The target is methylated-DNA--protein-cysteine methyltransferase from Bacillota, possibly a single domain of it.

Target sequence: MQQEWIDLVLAIVAEVPKGKVASYSQVARLAGYPRYARQVGWVLRRAESFGQFPCHRIVHADGRLVEGWQEQRALLEEEGVRFRLTDRVDMAYYQWKEGNR

Starting nanobody, numbered sequentially rather than by an antibody scheme: QVQLVESGGGLVQPGGSLRLSCAASGFTSKKLLDAWFRQAPGKEREGVSWLSTSDGKTTYVDSVKDRFTISRHNANNTVYLQMNMLKPEDTAIYYCAALASSYPGGVRYLKLYWGQGTQVTVSS

The predicted pose of the binder on its target:
Amino acid sequence: MQQEWIDLVLAIVAEVPKGKVASYSQVARLAGYPRYARQVGWVLRRAESFGQFPCHRIVHADGRLVEGWQEQRALLEEEGVRFRLTDRVDMAYYQWKEGNR
Amino acid sequence: QVQLVESGGGLVQPGGSLRLSCAASGFTSKKLLDAWFRQAPGKEREGVSWLSTSDGKTTYVDSVKDRFTISRHNANNTVYLQMNMLKPEDTAIYYCAALASSYPGGVRYLKLYWGQGTQVTVSS
Repeated sequence: MQQEWIDLVLAIVAEVPKGKVASYSQVARLAGYPRYARQVGWVLRRAESFGQFPCHRIVHADGRLVEGWQEQRALLEEEGVRFRLTDRVDMAYYQWKEGNR
Repeated sequence: QVQLVESGGGLVQPGGSLRLSCAASGFTSKKLLDAWFRQAPGKEREGVSWLSTSDGKTTYVDSVKDRFTISRHNANNTVYLQMNMLKPEDTAIYYCAALASSYPGGVRYLKLYWGQGTQVTVSS
């Protein structure tokens, strides 16, 4: 996996505004490899060790959070993100629309 | 201070060609790649093509492969997107972008810079 693609993924993630979320597949599509959602996950897992990227804003396309990441929900709620009764982000309202800042 | 300015968009018939240009200025940090994105009406923005500054490797999304060519002319700091065999599905606002790195305070910082966009319309 080339470093330039990793850097592009991280730069895209950094663009996701406070109070919004993006899906793994959304990031992969923007980074030019729409079928690489798993590889986006791999990149973000490594980026978490440095704490410099808002990886908590990346969720599954159906709004599910990262399994095993207990703090993710609280981080998103602190930013004003709301959840449905099924513990999923309301993607219709909170999914980032690129270019809106 | 960084500016990316697209030009070359317009109205073209199906099967036609356009060449988009992206003139860059004001970079003081290391540029890692040049890119084109697009956003069709009612759709999310998507990547189209990328050009690495380190080895010159080009990458294209499947829907434009063999029809679009990204290139860079270093002397005038301009990136091009040659678009051939245009289809109505290619109608979108096209954005150039550049990924740069810097080390403010000794910490690596990544920034994706965007142009304002140029409209491409493919219609009879």

All structures and binding outcomes described here are computed predictions, not laboratory measurements.

The first variant changes the binder's Leu99 to Phe. This CDR3 leucine packs against Asp7 and Leu8 in a helix near the target's N terminus. Computed binding goes down sharply from the starting design, and no reliable bound pose emerges. Phenylalanine is still hydrophobic, so the likely difficulty is shape: a broad, rigid ring may not fit where the branched leucine does.

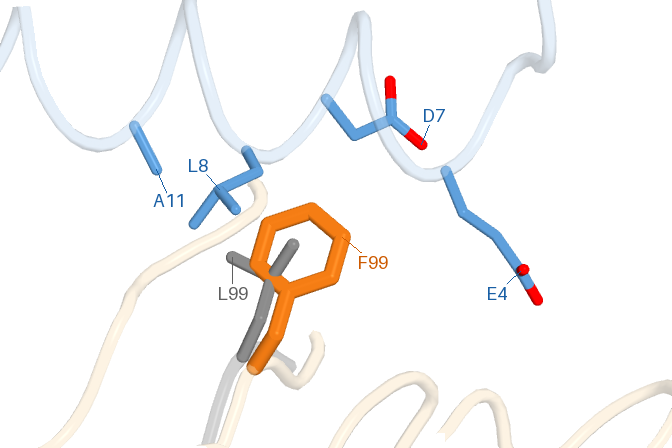
Leu99 to Phe, laid onto the earlier design's pose near target Glu4, Asp7, Leu8 and Ala11, with the old side chain gray, the new one orange and target residues blue. In every panel, a dashed line is a polar contact in that particular model; only those that persist from model to model count as bonds in the text.

In CDR1, the binder's Leu33 only grazes target Glu4. Changing Leu33 to His is expected to reduce affinity greatly, and the model cannot place the variant on the target with confidence. So light a contact hardly explains so large a loss. One possibility is that there is too little room here for an imidazole ring.

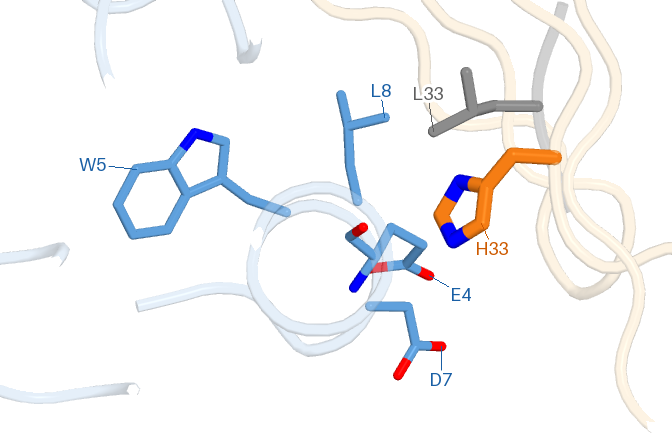
Leu33 to His, with target Glu4, Trp5, Asp7 and Leu8.

The next mutation is Leu112 to Asn, at a CDR3 position that rests on target Leu8. The modelled interaction gets much weaker, leaving no dependable pose. Asparagine is close to leucine in size, but its amide needs hydrogen-bond partners that a leucine on the target cannot supply. Losing a hydrophobic contact is the probable cost.

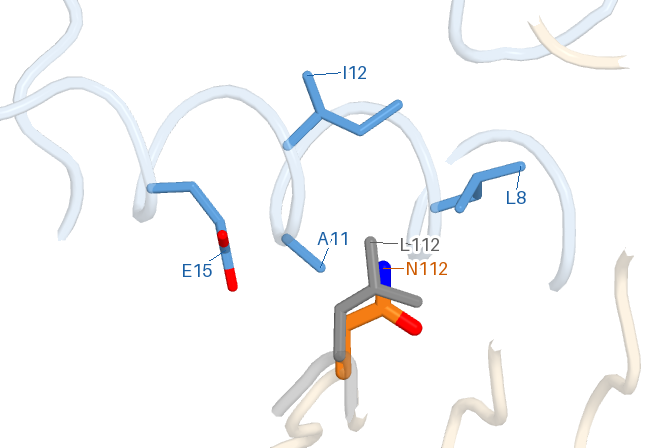
Leu112 to Asn, laid onto the earlier design's pose beside target Leu8, Ala11, Ile12 and Glu15.

Another variant takes the binder's Leu99 to Ser, replacing the side chain that lies against target Asp7 and Leu8. Computed binding goes down a long way, and the pose becomes uncertain. Serine is short and polar, and probably leaves that part of the helix uncovered. Together with the phenylalanine result, this suggests that the position is sensitive to side-chain size in both directions.

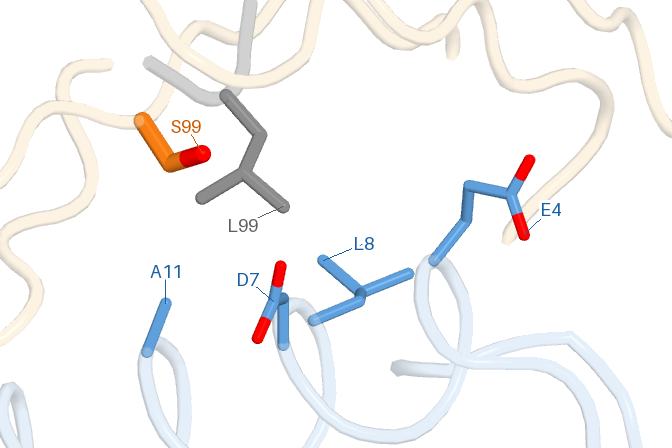
Leu99 to Ser, with target Glu4, Asp7, Leu8 and Ala11.

Leu99 to Glu puts a negative charge at the same binder position, where leucine meets target Asp7 and Leu8. A large reduction in affinity is expected, again without a trustworthy pose. The carboxylate would sit near acidic Asp7 and nonpolar Leu8, neither a good partner. Repulsion may contribute, but neutral replacements also fare badly, so the loss of leucine's fit could be enough.

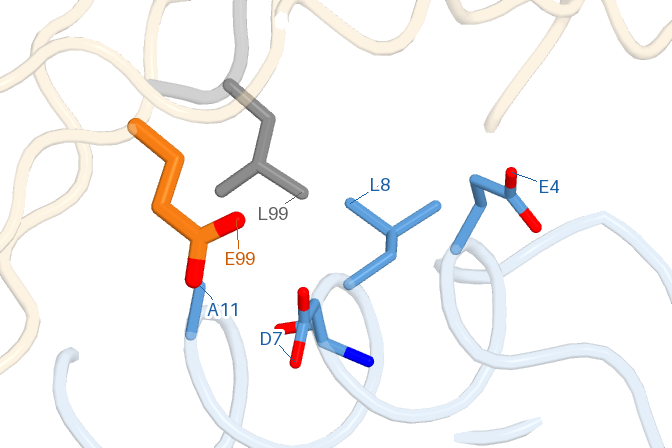
Leu99 to Glu, with target Glu4, Asp7, Leu8 and Ala11.

The binder's Thr59, in CDR2, packs against Tyr33 in a target loop. With Thr59 to Ser, computed binding stays about the same. Serine only brushes Tyr33, while the binder's Trp50 picks up a contact with target Leu8. Either threonine's methyl group contributes little or the new contact makes up for it. The starting design remains the best design so far.

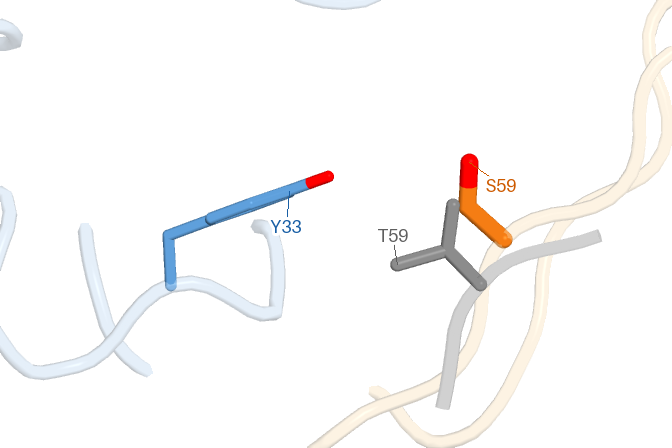
Thr59 to Ser, with target Tyr33.

Leu112 to Phe places an aromatic ring where the binder's leucine touches target Leu8. The modelled interaction gets weaker, though the loss is smaller than with asparagine. No pose is predicted confidently enough to read contacts from. Keeping a nonpolar side chain may soften the loss, but it does not seem to substitute for leucine's shape.

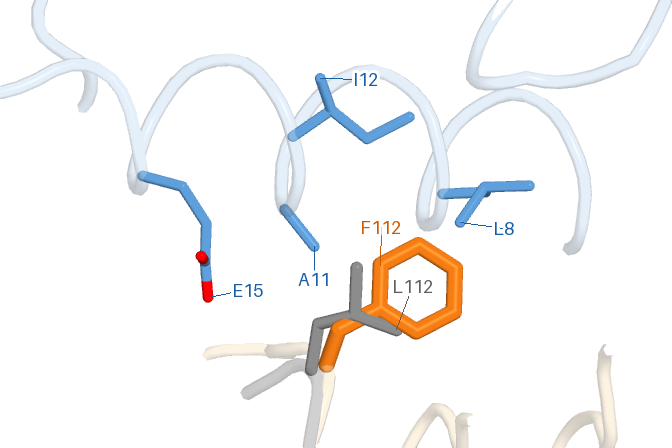
Leu112 to Phe, laid onto the earlier design's pose beside target Leu8, Ala11, Ile12 and Glu15.

Ser101, in the binder's CDR3, has no consistent contact with the target. The mutation Ser101 to Glu is expected to enhance affinity, and this variant becomes the best design so far. The glutamate makes no consistent contact either. The binder's Trp50 gains packing on target Leu8, but that also happens with Thr59 to Ser, to no benefit, so the contacts do not explain the gain. An indirect effect on the loop's conformation is possible. The following variants carry Glu101.

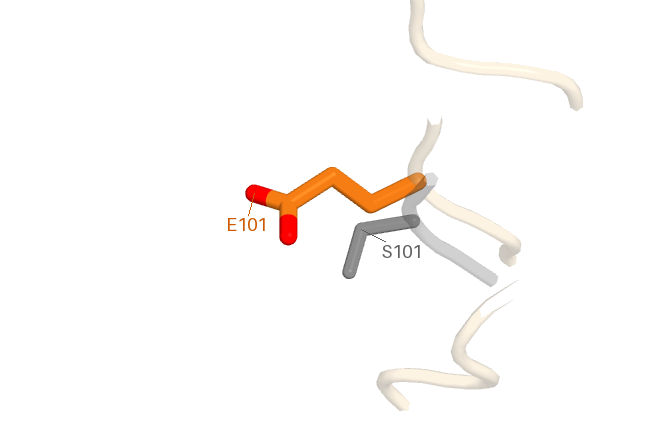
Ser101 to Glu, with no target residue near enough to be drawn.

In the Glu101 design, the CDR3 residue Leu110 packs against target Asp7 and Phe53. Changing Leu110 to Phe makes the modelled interaction far weaker, and the binder has no well-defined pose. Aromatic rings often pack well together, but having Phe53 nearby is apparently not enough. The space beside Asp7 may suit a smaller, more adaptable side chain.

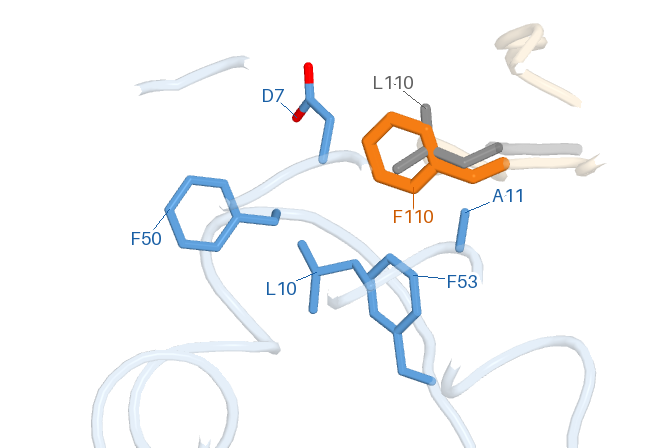
Leu110 to Phe, with target Asp7, Leu10, Ala11, Phe50 and Phe53.

The binder's Asp55, in CDR2, lies close to target Glu4, bringing two negative charges together. Asp55 to Ser removes one of them. Computed binding is essentially unchanged from the best design so far, and the mutation is not kept. Serine makes only glancing contact with Glu4, and the binder's Leu99 gains packing on target Ala11. The like-charge pair probably costs little, perhaps because water screens it.

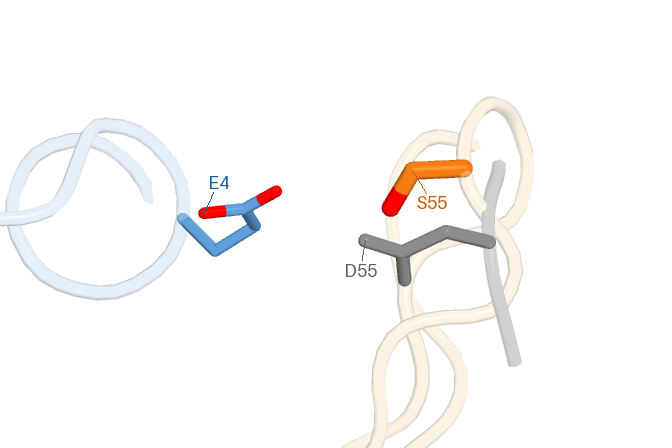
Asp55 to Ser, with target Glu4.

Leu33 to Gly removes a CDR1 side chain that, in the Glu101 design, packs against target Glu4. Computed binding goes up, making this the best design so far, and later variants carry both Gly33 and Glu101.

Glycine has no steady contact with the target, but the interface shifts around it. The binder's Trp50 gives up packing on target Trp5, Ala31 and Gly32, and now both packs against Glu4 and hydrogen-bonds to it. The binder's Lys111 also forms a salt bridge with target Glu15. Removing the leucine plausibly makes room for Trp50 to reach Glu4, a reading that also fits the poor prediction for the bulky histidine. A side chain can touch the target and still stand in the way of a better contact.

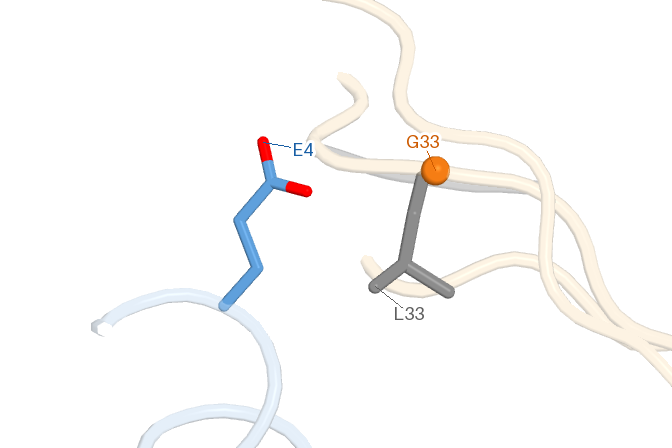
Leu33 to Gly, with target Glu4.

Leu112 to Ile swaps the binder residue that rests on target Leu8 for its isomer. This is expected to reduce affinity relative to the best design so far. Isoleucine leaves Leu8 and packs on target Ala11, Ile12 and Glu15, while the binder's Leu110 also reaches Ala11. Branching closer to the backbone probably redirects the side chain along the helix, and the new contacts do not appear to make up for Leu8. Asparagine, phenylalanine and isoleucine all fall short of leucine here.

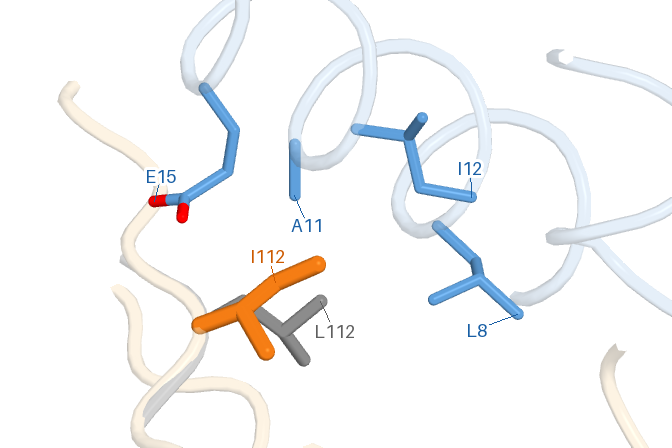
Leu112 to Ile, with target Leu8, Ala11, Ile12 and Glu15.

The binder's Leu110 now packs against target Asp7. With Leu110 to Tyr, computed binding goes down steeply. The tyrosine looks well placed, hydrogen-bonding to Asp7 and packing on Asp7, Leu10, Ala11 and Phe53. Elsewhere, binder Ser52 gains packing on target Glu4, binder Leu99 reaches target Ala11, and the backbone of binder Leu112 hydrogen-bonds to target Glu15.

However, the binder loses Trp50's hydrogen bond to Glu4 and Leu112's packing on Leu8. Fitting the ring in seems to shift the binder away from interactions that matter more than those it gains.

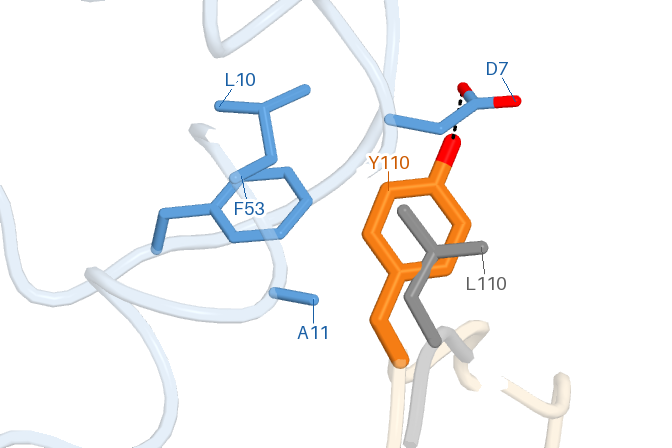
Leu110 to Tyr, with target Asp7, Leu10, Ala11 and Phe53.

Leu110 to Trp puts the largest side chain at the binder position that meets target Asp7. The modelled interaction gets much weaker, and no convincing pose is found. All three aromatic replacements now give large predicted losses, which points to ring bulk as the shared problem, whether or not the ring can donate a hydrogen bond.

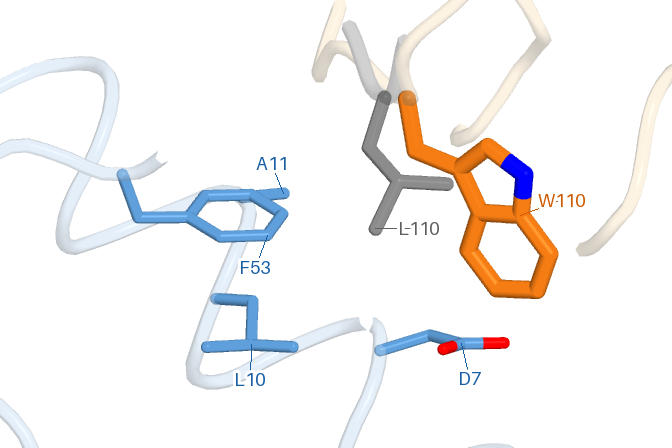
Leu110 to Trp, laid onto the earlier design's pose beside target Asp7, Leu10, Ala11 and Phe53.

In the best design so far, the binder's Thr59 is only in light contact with target Tyr33. Thr59 to Met lengthens this side chain and is expected to reduce affinity. Methionine packs on both Trp5 and Tyr33 of the target, but the hydrogen bond from binder Trp50 to target Glu4 disappears. The added bulk may disturb how CDR2 sits against Glu4, at a cost that the extra hydrophobic contact does not repay.

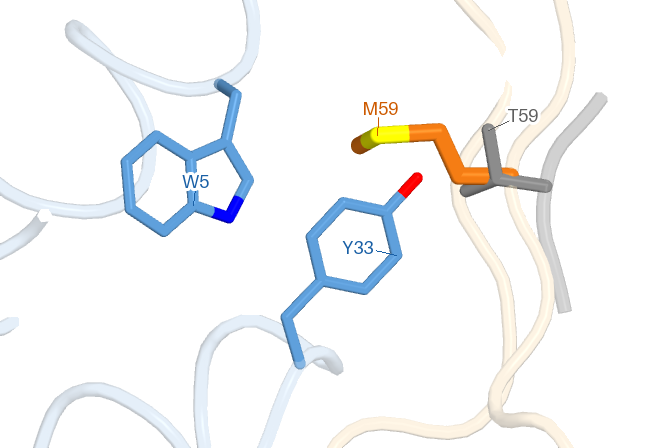
Thr59 to Met, with target Trp5 and Tyr33.

Leu99 to Gly strips away a CDR3 side chain that currently packs on target Asp7. Computed binding goes down heavily. Glycine makes no lasting contact, binder Trp50 loses both its packing and its hydrogen bond with target Glu4, and binder Ser52 trades its hydrogen bond to Glu4 for simple packing. The binder's Val107 picks up target Gly51 and Gln52, suggesting a shifted pose. Since large, small and charged replacements all fare badly, Leu99 probably helps to seat the binder on the helix.

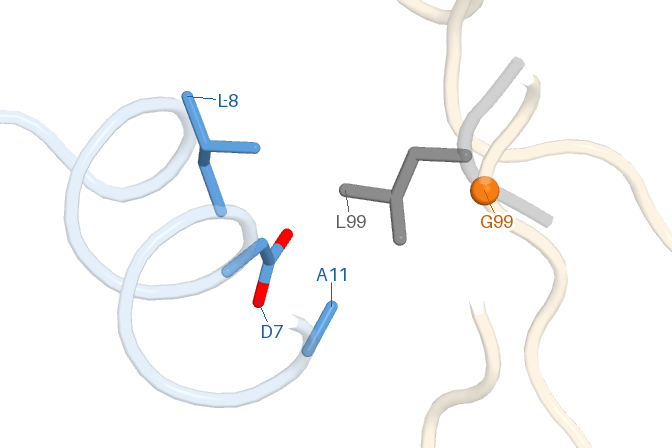
Leu99 to Gly, with target Asp7, Leu8 and Ala11.

Thr59 to Ile keeps the branched shape of the binder residue that skims target Tyr33, but makes it larger and nonpolar. The modelled interaction gets weaker. Like methionine, isoleucine packs on target Trp5 and Tyr33, and binder Leu110 gains a contact with target Ala11. Both Trp50 and Ser52 of the binder lose their hydrogen bonds to Glu4. With serine tolerated and both larger residues disfavored, position 59 seems to need a small side chain that leaves those bonds undisturbed.

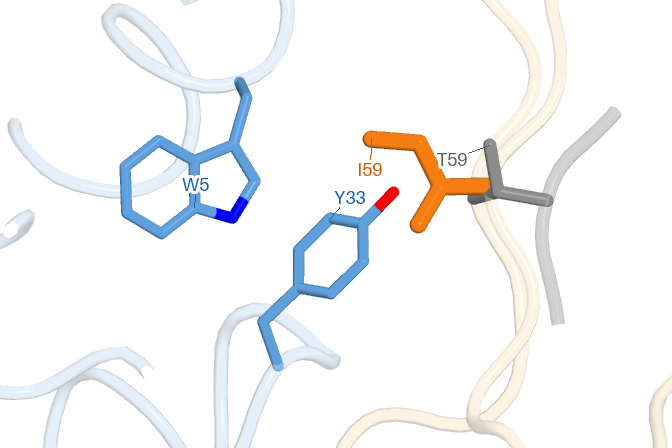
Thr59 to Ile, with target Trp5 and Tyr33.

The binder's Ser52, in CDR2, hydrogen-bonds to target Glu4. When the variant takes Ser52 to Val, computed binding goes down. Valine packs against Glu4 but has no hydroxyl to offer its carboxylate. Binder Trp50 also loses its hydrogen bond and packing there, and binder Leu112 comes off target Leu8. The serine probably supports the surrounding arrangement in addition to making its own bond.

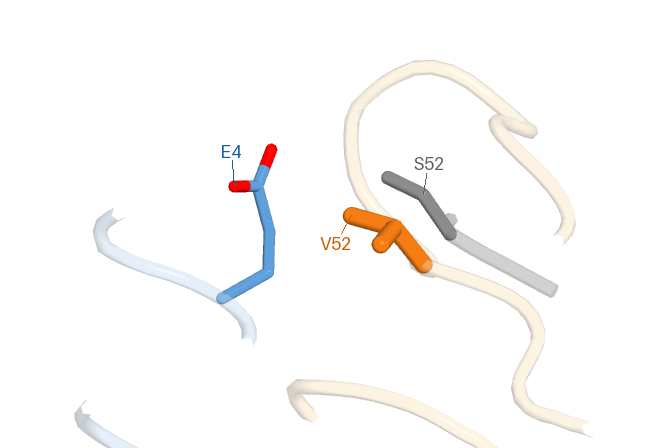
Ser52 to Val, with target Glu4.

The best design overall carries two mutations, Ser101 to Glu and Leu33 to Gly. Its modelled interaction is much stronger than the starting design's, although the predicted interface is only moderately certain.

Final sequence: QVQLVESGGGLVQPGGSLRLSCAASGFTSKKLGDAWFRQAPGKEREGVSWLSTSDGKTTYVDSVKDRFTISRHNANNTVYLQMNMLKPEDTAIYYCAALAESYPGGVRYLKLYWGQGTQVTVSS

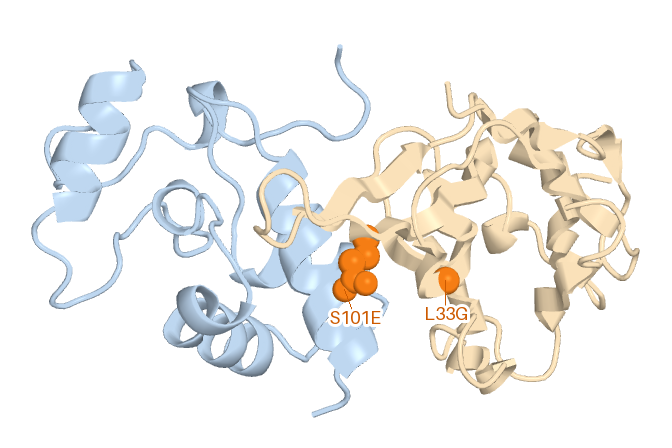
The whole final complex, with the target pale blue, the binder pale orange and the positions that differ from the start shown as orange spheres.

The predictions favor a binder that covers the target's N-terminal helix with closely fitting aliphatic side chains. Binder Leu99 and Leu110 pack on target Asp7, and binder Leu112 on target Leu8. Every replacement tried at these positions lowers computed binding, even those that add contacts. Aromatic rings are disfavored at all three, as are small or acidic residues at 99 and asparagine or isoleucine at 112.

The helix's acidic residues are best met with hydrogen-bond donors and positive charges. Target Glu4 accepts hydrogen bonds from binder Trp50, Ser52 and Ser54, and every variant seen to lose the Trp50 bond has weaker predicted binding. Target Asp7 forms a salt bridge with binder Arg108 and also touches Leu32, while target Glu15 pairs with binder Lys111 and hydrogen-bonds to Trp114. Around these contacts, the predictions favor glycine at binder position 33, serine at 52 and a small residue at 59, where hydrophobic bulk is best avoided. Removing the charge at 55 brings no predicted gain, and glutamate at 101 is favored for reasons the contacts do not reveal.

The binder's framework supplies a second patch. Phe37 and Arg45 pack on target Leu30, Glu44 forms a salt bridge with target Arg29, the Gly47 backbone hydrogen-bonds to both of those target residues, and Val61 rests on target Pro34. None of these framework positions is varied here, so the predictions do not show which side chains would suit them best.